# A nanobody against a GNAT family N-acetyltransferase

Our target was a GNAT family N-acetyltransferase.

Target sequence: MNFSSFPKIKTERLLLRKIEESDAPVILYLRSDETINQFIERPENRKTKTLEQALQFITDINQDFENNKSVTWGIVYNNQPELIGTICFWNFSDNHTIAEVGYGLSPEFQNKGIMTEVLQRIIDFGFNELKLAKIEAFTHTKNENSRKLLEKCGLQFIQDRKDDDNDSNVIYEILN

Starting nanobody, numbered sequentially along its chain: EVQLVESGGGLVQAGGSLRLSCVASGITGGLNRAAWYRQPPGNERDWVATIVYEFTHYADSVKGRFTVSRDNAKNTLYLQMNSLEPEDTATYYCWDNVHRIWGQGTLVTVSS

Every structure and binding effect here was predicted by computer, and none was measured.

## The target's Tyr29 and Glu108

The binder was first altered by Tyr53→Arg, and its predicted grip on the target loosened greatly. In the starting sequence, our working design, this CDR2 tyrosine lay against the target's Tyr29 and hydrogen-bonded to its Glu108. You might expect arginine to suit a glutamate, but the mutant found no reliable binding pose. Perhaps the ring mattered more than an opposite charge.

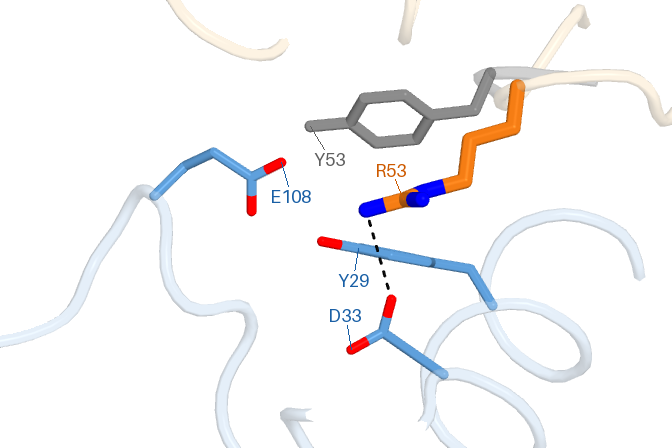
Tyr53→Arg, with the old side chain in gray, the new in orange, and target Tyr29, Asp33 and Glu108 in blue. Only one of the repeated predictions is pictured each time, with dashes for its possible hydrogen bonds; some don't hold up in repeat predictions, and the text doesn't count them.

In terms of predicted binding, Arg33→Trp in CDR1 was a large improvement over the working design. The arginine had formed a salt bridge with target Glu108 and hydrogen bonds to Ser106 and the Leu83 backbone. Tryptophan traded these for packing against target Val26, Tyr29, Ser106, Glu108 and Phe109. Elsewhere, the binder's Tyr37 and Thr50 gained hydrogen bonds to target Glu82, and its Arg100 reached target Phe109. A broad ring seemed to suit this partly hydrophobic patch, and the mutant became the working design.

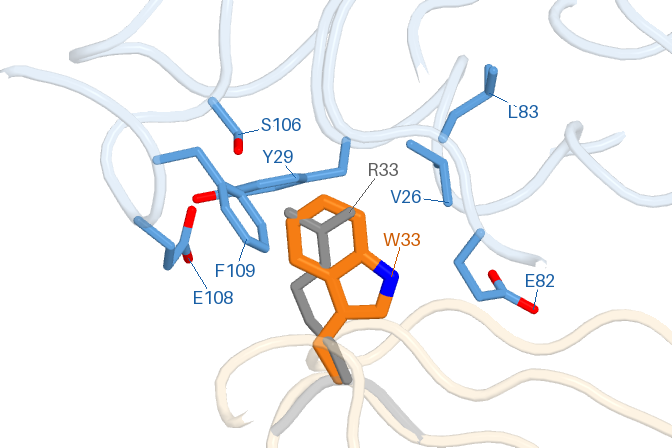
Arg33→Trp among target Val26, Tyr29, Leu83, Ser106, Glu108 and Phe109.

## CDR3 at the target's Gln80, CDR2 along its helix

The computed outcome for Arg100→Tyr in CDR3, compared with the working design, was a heavy loss. Arginine had rested against target Tyr77, Gln80 and Phe109, with a hydrogen bond to Gln80. Tyrosine kept those neighbors but bonded to the Tyr77 backbone instead. Contacts shifted elsewhere too: binder Trp33, for instance, left target Phe109 and picked up Leu83. With both gains and losses, the contacts did not readily explain so large a drop.

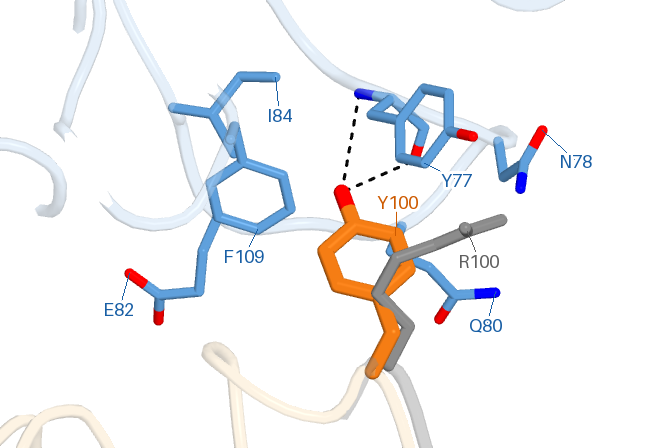
Arg100→Tyr beside target Tyr77, Gln80 and Phe109.

After Tyr53→Glu/His57→Leu, the modelled interface was plausibly much less stable. Glu53 held no lasting contact, possibly because target Glu108 repelled it. Leu57, also in CDR2, kept histidine's contacts with target Pro25 and Leu51 but lost Leu55, while binder Trp33 came away from target Ser106, Glu108 and Phe109. Since the edits came together, neither could be blamed alone.

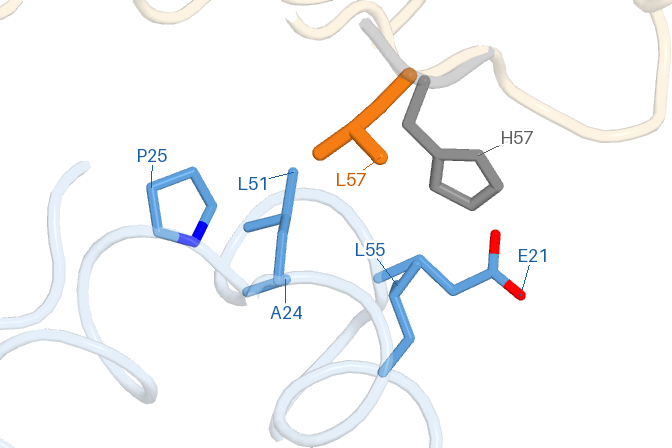
His57→Leu near target Pro25, Leu51 and Leu55, with the old binder laid onto the new pose.

In simulations of the complex, the Arg100→Lys mutant was predicted to bind far less favorably than the working design. The positive charge survived, yet no convincing pose emerged. Taken with the tyrosine result, this suggested that the surface around target Tyr77, Gln80 and Phe109 preferred arginine's particular combination of reach, charge and a flat, hydrogen-bonding tip.

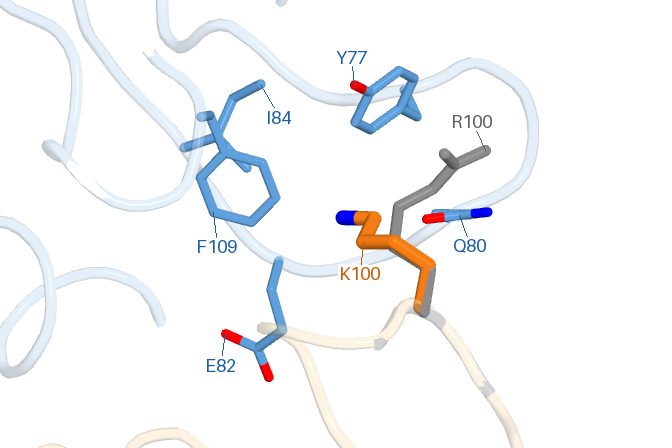
Arg100→Lys with target Tyr77, Gln80, Glu82 and Phe109.

The binder was next altered by Tyr53→His/Phe55→Glu, which sharply loosened its predicted grip. Tyr53 had engaged target Tyr29 and Glu108, and its CDR2 neighbor Phe55 had covered Pro25, Leu28 and Tyr29 on the target helix. The mutant could not be placed with confidence. A carboxylate on that hydrophobic face would probably be costly, though this pair alone could not separate the edits.

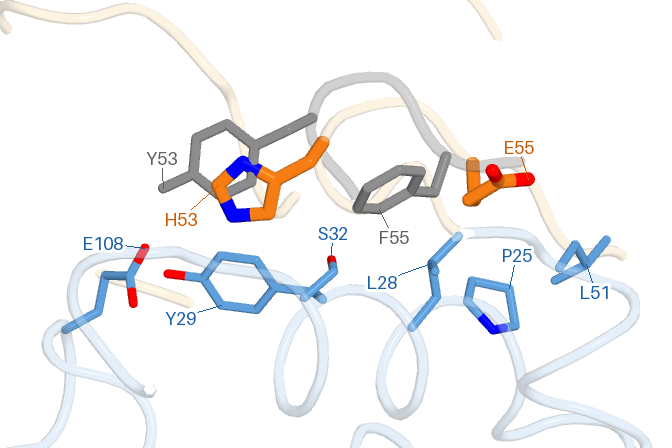
Tyr53→His/Phe55→Glu facing target Pro25, Leu28, Tyr29 and Glu108.

For predicted binding, Phe55→Ile/Val98→Ile was a step forward from the working design. The partners stayed the same: Ile55 met target Pro25, Leu28 and Tyr29, and Ile98 in CDR3 leaned on target Glu108 as valine had. A snugger fit at either site might have been responsible, but the contacts did not say which. Both edits were carried forward.

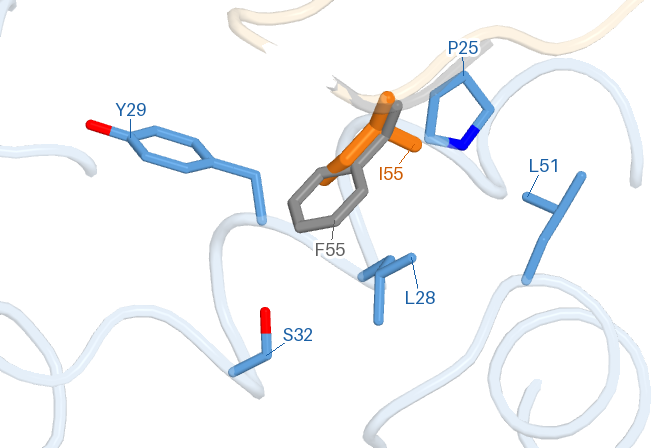
Phe55→Ile against target Pro25, Leu28 and Tyr29.

With that new working design as the comparison, the computed outcome for Val52→Thr was a large loss. This CDR2 valine had sat against target Pro25 and Tyr29, and threonine left the binder without a dependable pose. Notice how small the edit was: a methyl became a hydroxyl. The likely cost was burying a polar group against nonpolar rings.

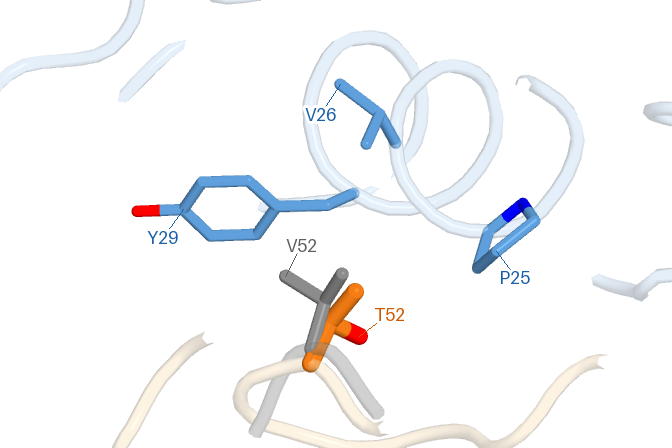
Val52→Thr near target Pro25, Val26 and Tyr29, with the mutant laid onto the earlier design's pose.

## The target loop at Glu82

The modelled interface after Asn97→Leu was plausibly far less stable. The CDR3 asparagine had touched target Glu82, whereas the leucine mutant gave no trustworthy arrangement of the complex. A small polar amide may have suited this acidic neighbor, or helped shape CDR3, in a way that leucine could not.

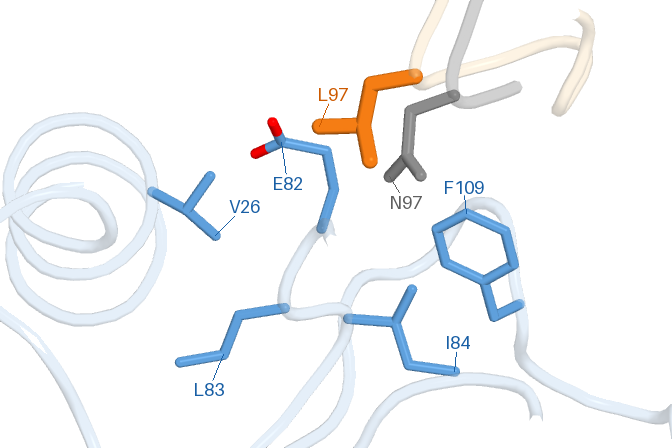
Asn97→Leu beside target Glu82, Leu83 and Ile84.

## The helical face around the target's Pro25

In simulation, the Ile55→Tyr mutant was predicted to bind less favorably than the working design. Tyrosine kept isoleucine's contacts with target Pro25, Leu28 and Tyr29 and added a hydrogen bond to Ser32. The bond apparently did not repay the extra bulk or polarity, and the binder kept Ile55.

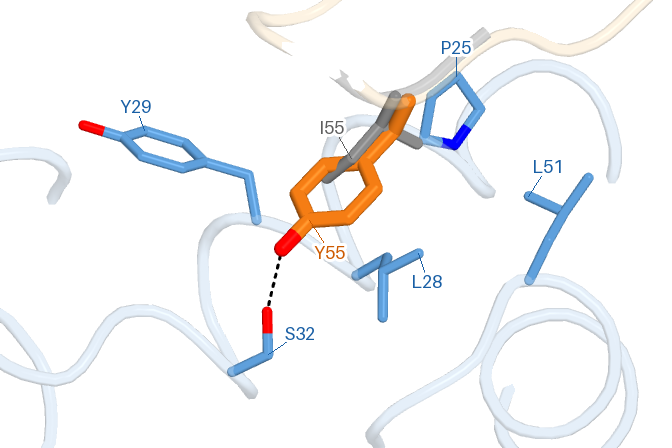
Ile55→Tyr with target Pro25, Leu28, Tyr29 and Ser32.

The binder was then altered by His57→Gly, and its predicted grip on the target tightened. Histidine had pressed against target Pro25, Leu51 and Leu55, while glycine only grazed Pro25 and Leu51. Why would losing contact help? The binder's framework Trp47 now reached target Pro25, so removing the side chain may have let its surroundings settle closer. Gly57 joined the working design.

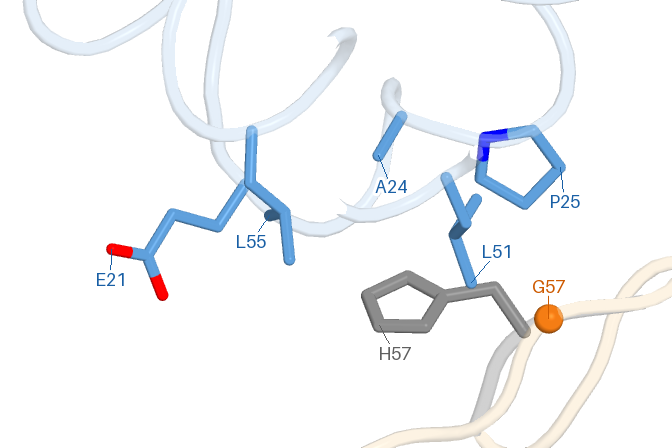
His57→Gly near target Pro25, Leu51 and Leu55.

In terms of predicted binding, Ile55→Trp was a step backward from the working design. Tryptophan still met target Leu28 and Tyr29 but lost Pro25. As with tyrosine, a large ring seemed to fit this face less well than a compact, branched side chain.

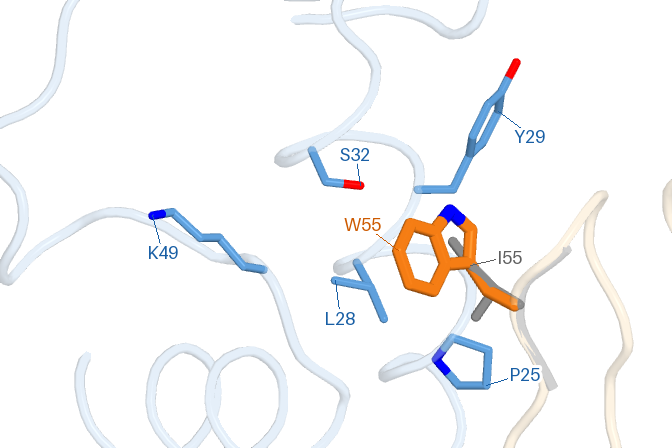
Ile55→Trp beside target Pro25, Leu28 and Tyr29.

## Around the target's Glu108 and Phe109

The computed outcome for Trp33→Glu, set against the working design, was a loss. Glutamate missed target Val26 and merely brushed tryptophan's other partners. Binder Asn97 gained a hydrogen bond to the target's Leu83 backbone, but binder Arg100 lost its bond to target Gln80 and its contact with Phe109. Poorer packing and a negative charge near target Glu108 probably both contributed.

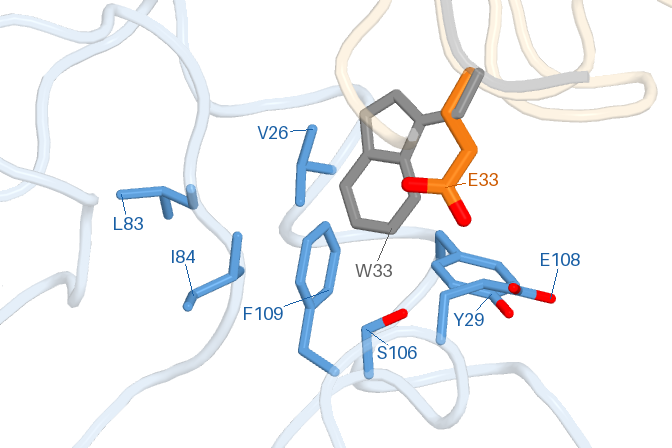
Trp33→Glu among target Val26, Tyr29, Ser106, Glu108 and Phe109.

After Ile55→Tyr/Arg100→Glu, the predicted interface was plausibly much less stable. Tyr55 again bonded to target Ser32, this time losing Pro25. Glu100 retained target Tyr77 and Gln80, hydrogen bond included, but lost Phe109. Tyr55 alone had cost less in an earlier background, which hinted that replacing arginine added to the damage.

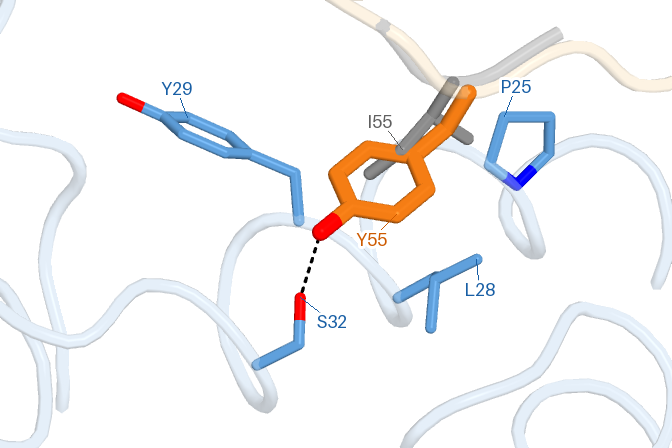
Ile55→Tyr facing target Pro25, Leu28, Tyr29 and Ser32.

In simulations, the Tyr53→His mutant was predicted to bind about as favorably as the working design. Histidine stayed against target Tyr29 and hydrogen-bonded to both Tyr29 and Glu108, so another polar ring could apparently do tyrosine's job. That cast suspicion on Phe55→Glu in the earlier pair, although the background had since changed. The working design kept Tyr53.

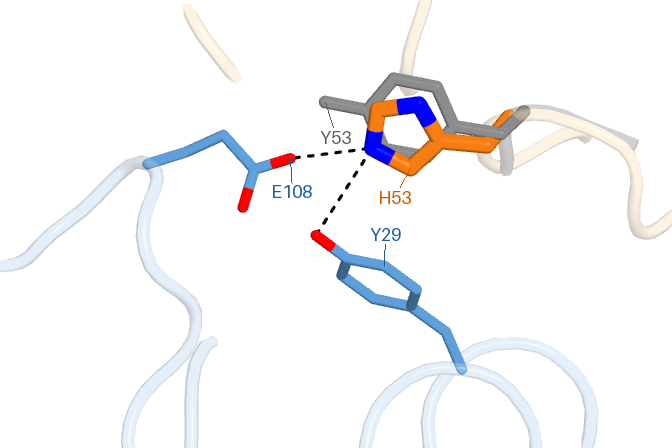
Tyr53→His with target Tyr29 and Glu108.

## The interface as a whole

The best design carried Arg33→Trp/Phe55→Ile/His57→Gly/Val98→Ile. Its interface was modelled with confidence, and it was predicted to bind far better than the start.

Final sequence: EVQLVESGGGLVQAGGSLRLSCVASGITGGLNWAAWYRQPPGNERDWVATIVYEITGYADSVKGRFTVSRDNAKNTLYLQMNSLEPEDTATYYCWDNIHRIWGQGTLVTVSS

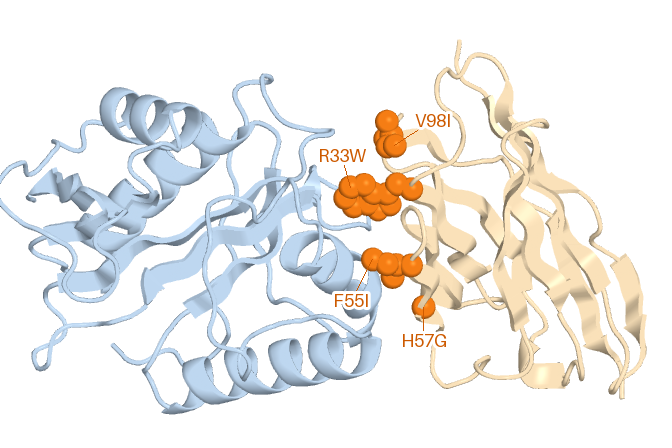
The final complex, with the target pale blue, the binder pale orange and the side chains that differ from the start as orange spheres.

So what did this target want? The predictions favored a broad aromatic side chain at binder position 33, spanning target Val26, Tyr29 and Phe109. Along the target helix, they favored compact hydrophobic residues, the binder's Val52 and Ile55, with glycine at 57 and a hydrogen-bonding ring, tyrosine or histidine, at 53. In CDR3, they favored keeping Asn97 by target Glu82 and Arg100 by target Tyr77, Gln80 and Phe109; the binder's Ile98 was never tested alone.

They argued against charge at binder positions 33 and 53, a hydroxyl at 52, tyrosine, tryptophan and probably glutamate at 55, leucine at 97, and every replacement tried for Arg100, even lysine.